Interface changes in an antibody Fv designed against integration host factor subunit beta

The target is integration host factor subunit beta from Rhodopseudomonas palustris: MIKSELVQRIAEHNPHLYQRDVENIVNAILDEIVDALARGDRVELRGFGAFSVKHRPARAGRNPRTGAHVPVDQKSVPFFKTGKEMRERLNREPGNTDTGA

The starting binder is an antibody Fv with a heavy chain (HC) and a light chain (LC): VH: QVQLQQSGPRLVRPSQTLSLTCAISGDSVSNKTVFWSWIRQSPSRGLEWLGRTILAGKVYNDYAVSVKSRITVNPDTSRNQFTLQLNSVTPEDTALYYCARENRDPSPGLEGAFDYWGQGTLVTVSS VL: QSALTQPASVSGSPGQSITISCTGTSSDVRYFNYVNWYQQHPDKAPKVLLYENSKRPSGVSSRFSGSKSGNTASLTISGLQAEDQADYHCSSTASLTEHVFGGGTKLTVL

Predicted starting complex, target first:
Amino acid sequence: MIKSELVQRIAEHNPHLYQRDVENIVNAILDEIVDALARGDRVELRGFGAFSVKHRPARAGRNPRTGAHVPVDQKSVPFFKTGKEMRERLNREPGNTDTGA
Amino acid sequence: QVQLQQSGPRLVRPSQTLSLTCAISGDSVSNKTVFWSWIRQSPSRGLEWLGRTILAGKVYNDYAVSVKSRITVNPDTSRNQFTLQLNSVTPEDTALYYCARENRDPSPGLEGAFDYWGQGTLVTVSS
Amino acid sequence: QSALTQPASVSGSPGQSITISCTGTSSDVRYFNYVNWYQQHPDKAPKVLLYENSKRPSGVSSRFSGSKSGNTASLTISGLQAEDQADYHCSSTASLTEHVFGGGTKLTVL
């Protein structure tokens, strides 16, 4: 599912809203998350999960083709950790095939 | 081609209910890509949006704060029309009343604009 | 009063350009505001001239252009013609669902 399809689905469930306003709200939510992460802040969404930034320090590495030393710059990487409610929905008990028996 | 045809009384007494009808041809009142709106115009206040309806599974309405306690807008699928009821009118409600179609969906464009209007009905509220 | 402020009248001579302003209040910053413009000739219903600040419907002359900066929208009519003599209304949203109109501007072609 791509962003335009998400916007369309939300608009269909909210007929009193313009599709352009639904799109703007979706974009604003995403932009606020990005802006917070860019500041190094954490975004906690109760019942959903948390976004944070992990930093990888600068280090020396190797070109895997030549073996030559190359610098590997420090990186900031976005990280998402699911909340309990989402994790439970994603990990329904495996092997439960409820045959009615 | 979309056409909006208005009908209703032109004289209403104070404290009574103003009722107008807008018949739709070339579109359906149940078209969920548009809203069906009422707008009025007076010399003292200019154009004034009153409210709207959309039928999408169920009826949804939005009303201007200034008239919210007195207004009802209803779709009628059997007659392909929508109505305005404005309760407890005063001479301040004297105006030229329009029905209009408002686009909700960006396709084919004009989202948020009133692209088709009725002919207008001048309603006088007077004893 | 209207939440959108327009000049009551403007005038211009044929061939000139004129601009009509439409100014909202600061309370509009909480909503995604899109300004529409309508042209209204005497005894006729308004007609969509511009939507979403500057977009022209099919059949509207490119002489009509729009812009928005901050809480002020502008309609510009270039190459003014006699048939442009009309009332011009701006509109926007006061909330996610509520529409408001400006007080209207009477354009006189001299």

The site is the target loop N14, P15, H16, L17 and Y18, flanked by helical residues Q8, A11 and E12 on one side and Q19, R20, D21 and N24 on the other. Binder residues are marked HC or LC, and numbering runs sequentially along each chain. All structures and binding outcomes are computed, and none has been checked by experiment. Each variant is built on the best design so far and compared with it.

The first variant changes A to S at position 56 in HC CDR2 and F to M at position 32 in LC CDR1. The starting design cannot be placed reliably on the target, so its contacts are unknown. The variant is predicted to bind worse, though with some doubt, and is dropped. Its placement is also uncertain, leaving the result unexplained.

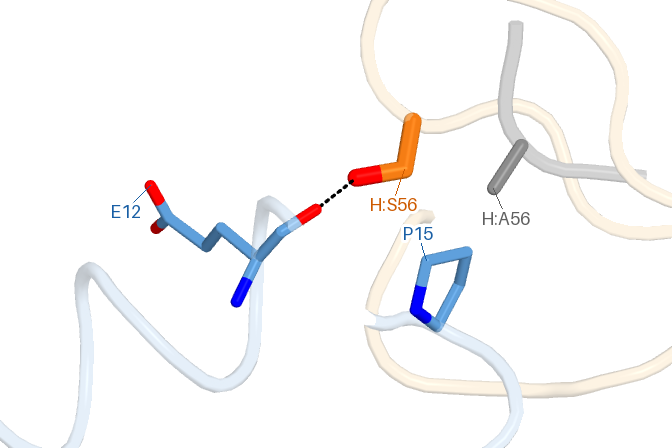
HC A to S at position 56 is shown with target E12 and P15, with the old side chain in gray, the new one in orange and target residues in blue. In every panel, a dashed line is a polar contact in that particular model; a bond that most other predictions lack is treated as absent in the text.

A single change, G to L at position 112, adds a branched side chain to HC CDR3. It is expected to hurt binding, and glycine stays. No dependable pose emerges, although the loop may need the small size or backbone freedom of glycine.

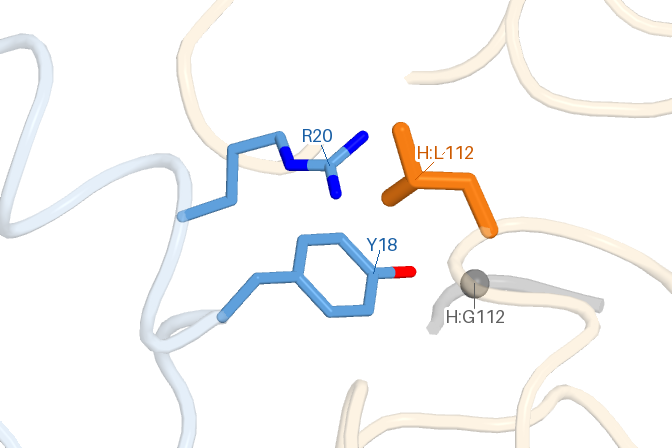
HC G to L at position 112 is shown with target Y18 and R20.

The next variant combines E to H at position 111 in HC CDR3 with two LC CDR3 changes, L to I at position 96 and H to L at position 99. Predicted binding is about the same, and none is kept. With neither complex well defined, this says little about whether these residues matter.

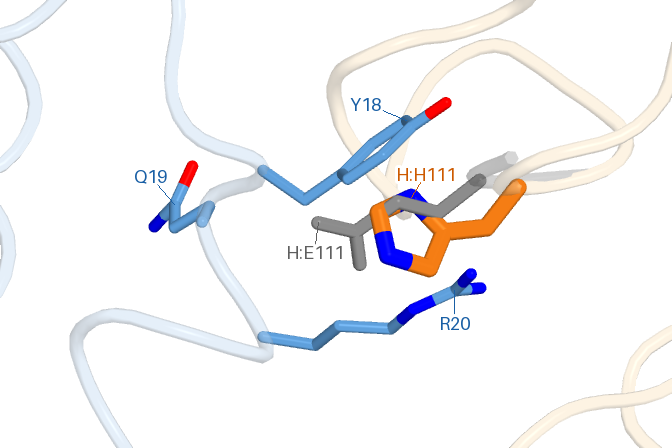
HC E to H at position 111 appears beside target Y18, Q19 and R20.

Two tyrosines enter the HC, I to Y at position 54 in CDR2 and R to Y at position 104 in CDR3, along with LC F to N at position 32. By the model, this variant is less likely to bind, and it is set aside. Its pose is unreliable, and the loss cannot be assigned to any one change.

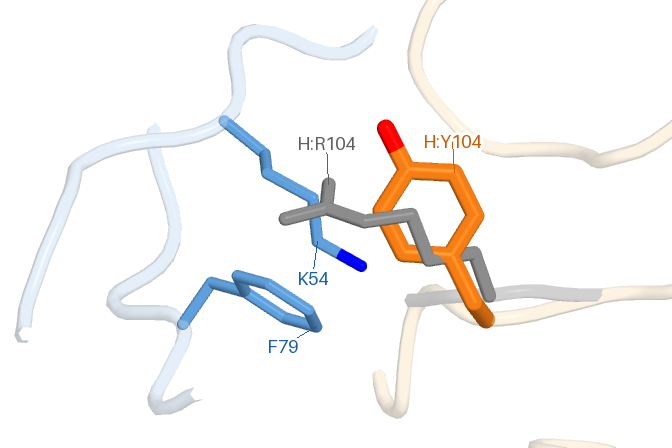
HC R to Y at position 104 is shown with target K54 and F79, with the old binder laid onto the new pose.

HC A to S at position 56 returns, now with HC R to K at position 104, which preserves the positive charge. The prediction is essentially unchanged and the binding mode remains unresolved, so the starting design stands.

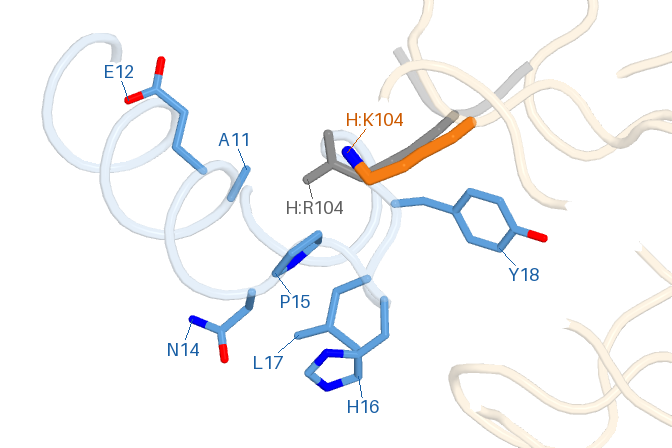
HC R to K at position 104 is drawn with target A11, E12 and N14 through Y18.

In LC CDR2, E to Q at position 52 removes a negative charge. This is predicted to weaken binding, and glutamate is retained. The complex is too uncertain to show why, but the similar shapes of the two side chains suggest that charge matters.

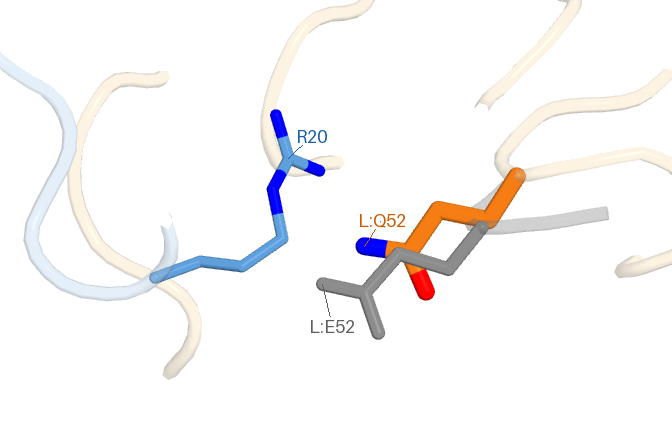
LC E to Q at position 52 is shown with target R20.

Another variant shrinks two HC side chains, with F to L at position 35 in CDR1 and R to T at position 104. It is about as likely to bind as the start, by the model, and is not retained. Again there are no trustworthy contacts to interpret.

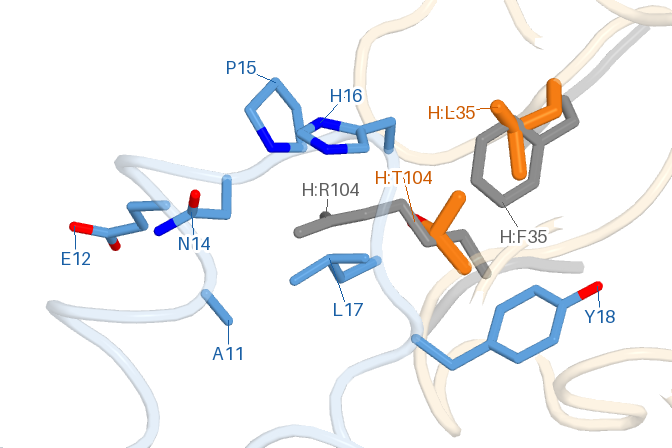
HC R to T at position 104 and F to L at position 35 appear with target A11, E12 and N14 through Y18.

In LC CDR3, T to Q at position 93 lengthens a polar side chain. The variant is predicted to bind better and becomes the best design so far. A defined pose now appears, in which LC Q93 rests against target Y18 and hydrogen bonds to target R20 and D21. Glutamine probably reaches partners that threonine cannot, and its amide can both accept and donate hydrogen bonds, which suits this oppositely charged pair.

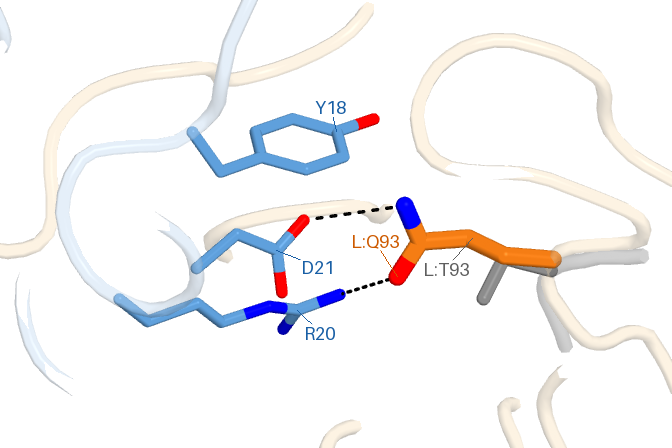
LC T to Q at position 93 is shown with target Y18, R20 and D21.

On this background, HC A to N at position 56 replaces an alanine that sits against target P15. Predicted binding hardly moves, and alanine stays. The asparagine only grazes target E12 and P15, while LC T97 gains packing with target H16, so the small shifts may offset each other.

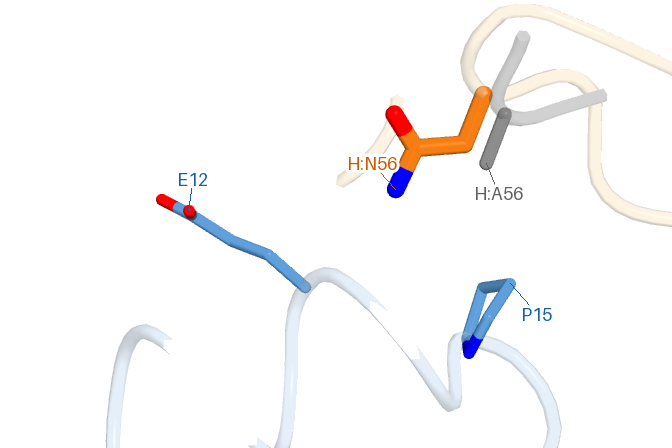
HC A to N at position 56 appears beside target E12 and P15.

Three HC CDR3 changes come together: E to F at position 102, R to V at position 104 and E to Q at position 111. HC E102 hydrogen bonds to target Y18. HC R104 bonds to the target backbone at A11, P15 and L17 and lies against P15 and Y18. HC E111 contacts target Y18 and R20 and bonds to the backbone of Q19 and R20. The variant is predicted to bind far more weakly and is discarded. The defined pose is lost, plausibly because this hydrogen bond network is disrupted, though no change is isolated.

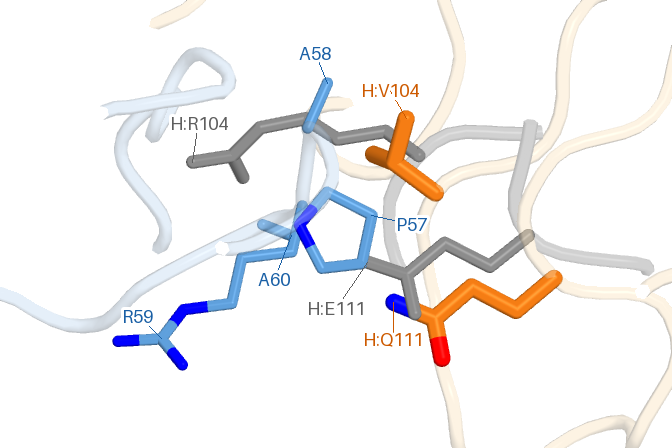
HC R to V at position 104 and E to Q at position 111 are shown with target P57 through A60, with the old binder laid onto the new pose.

HC A to S at position 56 is next paired with LC Q to R at position 93. The alanine touches target P15, and the glutamine engages target Y18, R20 and D21. The pair is expected to hurt and is not kept. No reliable placement remains. An arginine near target R20 may be repelled, although the serine could also contribute.

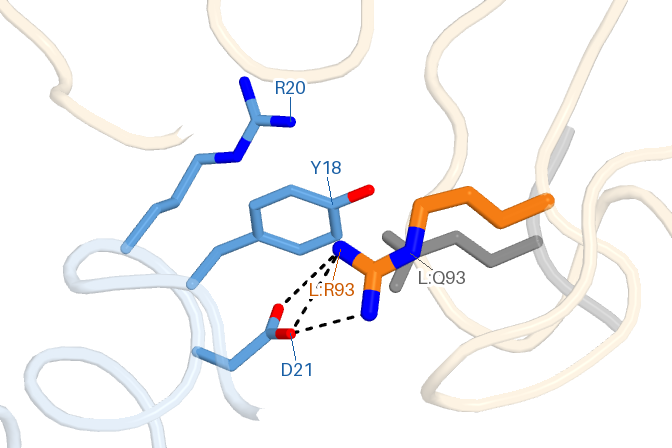
LC Q to R at position 93 is drawn with target Y18, R20 and D21.

Tryptophan enters both CDR2 loops, as HC R to W at position 52 and LC E to W at position 52. The arginine hydrogen bonds to the backbone of target H16, and the glutamate forms a salt bridge with target R20. This variant is far less likely to bind, by the model, and is dropped. Its pose is undefined, perhaps because the bulky rings crowd the site while removing both polar links.

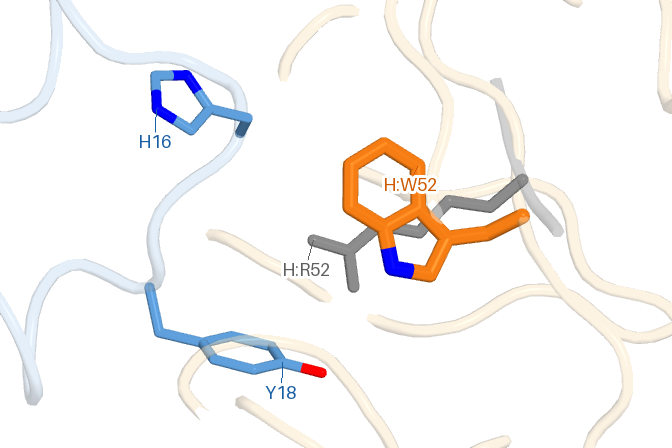
HC R to W at position 52 is shown with target H16 and Y18.

The following variant carries HC D to Y at position 105, HC P to S at position 106 and LC N to K at position 33. The aspartate only brushes target Q19, the proline lies against it, and the asparagine has no consistent target contact. The variant is predicted to bind slightly more tightly, and all three changes are carried forward. HC Y105 covers target A11 and Q19, HC S106 hydrogen bonds to Q19 through both backbone and side chain, and LC K33 just reaches target N24. HC R104 adds a backbone bond with target Q19, and HC E102 gains packing with target Y18. The benefit may be small because LC Q93 loses its bond to target D21 and LC L96 loses its packing with target L17 and D21.

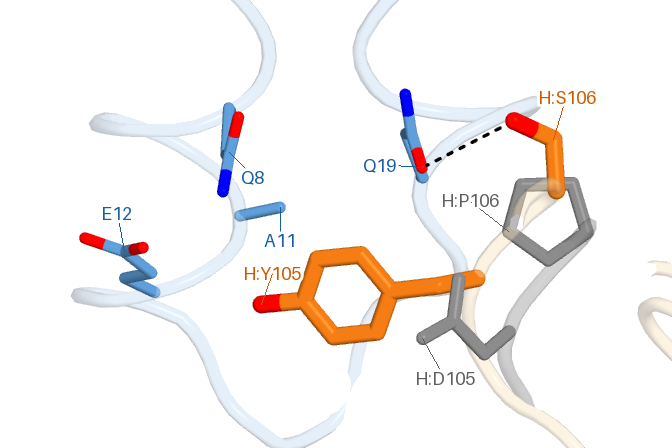
HC D to Y at position 105 and P to S at position 106 appear with target Q8, A11, E12 and Q19.

Tested alone, HC E to W at position 102 replaces a glutamate that touches and hydrogen bonds to target Y18. It is predicted to weaken binding greatly and is rejected. The binder no longer has a dependable placement, suggesting that there is too little room for a large ring beside target Y18.

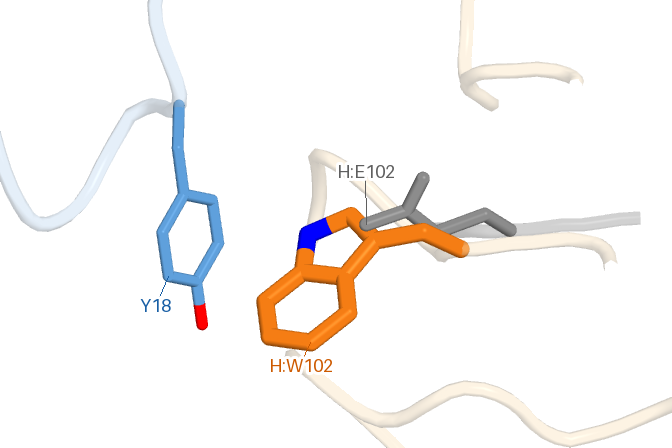
HC E to W at position 102 is shown with target Y18.

HC R to W at position 52 is tried again, with LC E to Q at position 52. At this stage the arginine hydrogen bonds to target Y18, and the glutamate still pairs with target R20. The variant is predicted to bind worse and is not kept. HC W52 settles against target H16, LC L96 meets target H16 and L17, and LC Q93 bonds to target Y18. However, LC Q52 scarcely reaches target R20, and contacts are lost between HC F35 and target P15, HC E111 and target Y18, and LC Y34 and target N24. The missing salt bridge is a likely contributor, since the same LC change alone is predicted to hurt the starting design.

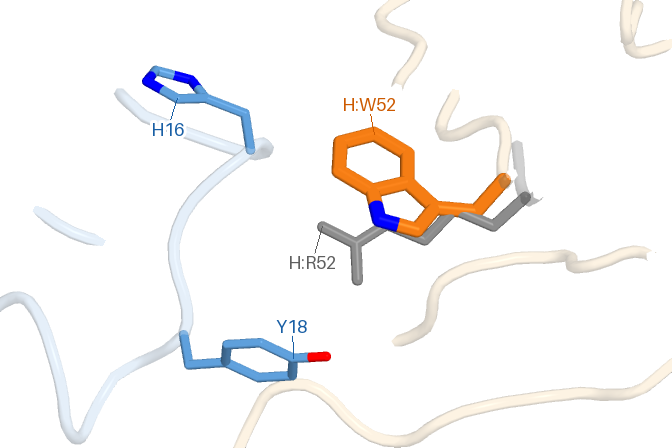
HC R to W at position 52 appears beside target H16 and Y18.

HC E to T at position 102 is combined with LC T to V at position 97. The glutamate packs and bonds with target Y18, while the LC threonine lightly touches target H16. Together the changes are predicted to strengthen binding, and both are kept. HC T102 only grazes target Y18, LC V97 only grazes target H16, and HC R52 loses its bond to target Y18, so the local contacts do not explain the gain. Elsewhere, LC K33 now bonds to target N24, LC Q93 regains target D21 and LC L96 regains target L17. A smaller residue at HC 102 may let the LC seat more closely, but the valine's share is unknown.

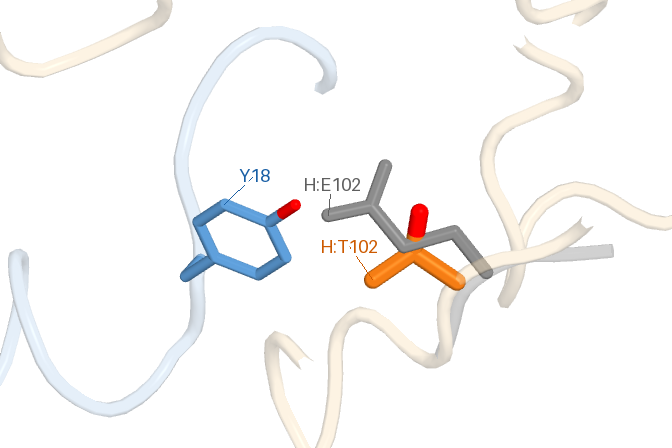
HC E to T at position 102 is drawn with target Y18.

A further variant makes HC Y to D at position 105, HC G to D at position 112 and LC K to I at position 33. The tyrosine covers target A11 and Q19, the glycine skims target Y18 and R20, and the lysine bonds to target N24. It is predicted to bind far worse and is discarded. HC D112 touches target Y18 and forms a salt bridge with R20, while HC Y60 meets target H16 and LC L96 meets target I25. Against this, HC D105 keeps only target Q19, LC I33 has no lasting contact, HC F35 and I54 leave target P15, and HC S106 loses its backbone bond to target Q19. A side chain at HC 112 may displace the loop, consistent with the earlier leucine result, though the other changes also remove contacts.

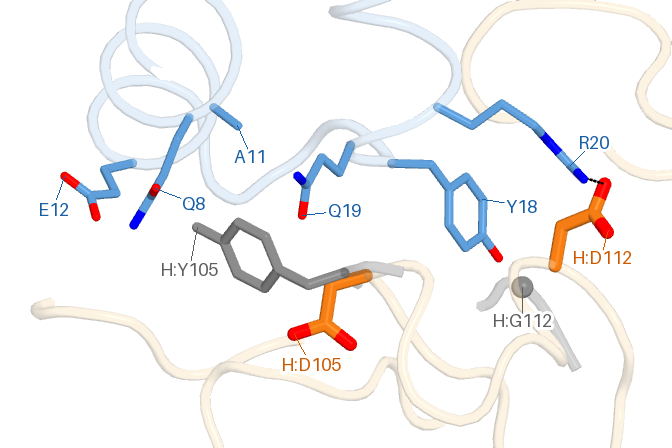
HC Y to D at position 105 and G to D at position 112 are shown with target Q8, A11, E12, Y18, Q19 and R20.

The best design overall differs from the start by HC T102, Y105 and S106 and LC K33, Q93 and V97: VH: QVQLQQSGPRLVRPSQTLSLTCAISGDSVSNKTVFWSWIRQSPSRGLEWLGRTILAGKVYNDYAVSVKSRITVNPDTSRNQFTLQLNSVTPEDTALYYCARTNRYSSPGLEGAFDYWGQGTLVTVSS VL: QSALTQPASVSGSPGQSITISCTGTSSDVRYFKYVNWYQQHPDKAPKVLLYENSKRPSGVSSRFSGSKSGNTASLTISGLQAEDQADYHCSSQASLVEHVFGGGTKLTVL

It is predicted to bind far better than the start, with moderate confidence in the modelled interface.

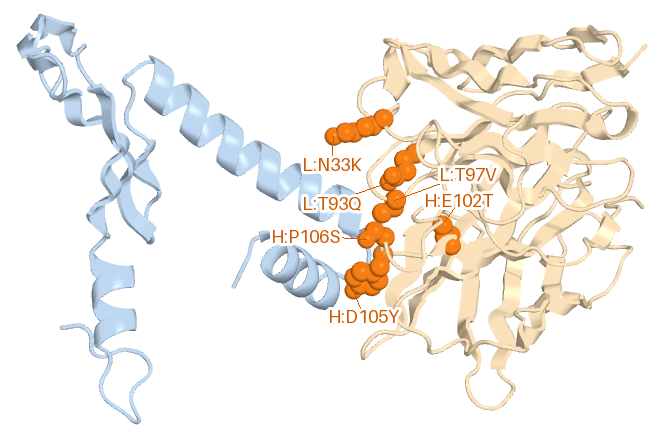
The whole complex shows the target in pale blue and the binder in pale orange, with side chains that differ from the start as orange spheres.

The predictions favor a binder that combines hydrogen bonds to the target backbone with packing around target P15 and Y18. HC R104 bonds to the target backbone at A11, N14, P15 and L17, HC R52 at H16, and HC E111 at Q19 and R20. HC F35, I54, A56 and Y60 provide nonpolar surface for target P15, LC H99 engages target Y18, and LC L96 rests on target L17 and D21. These roles rest mainly on modelled contacts. Single changes give firmer support to a long neutral amide at LC 93, beside target R20 and D21, and an acid at LC 52, opposite target R20. Combined changes favor an aromatic at HC 105 and serine at HC 106 around target Q19, a compact residue at HC 102, and a hydrogen bond donor at LC 33 joining LC Y34 at target N24. The predictions argue against large rings at HC 102, replacing HC G112, removing the charge at LC 52 and, less directly, tryptophan at HC 52 or arginine at LC 93.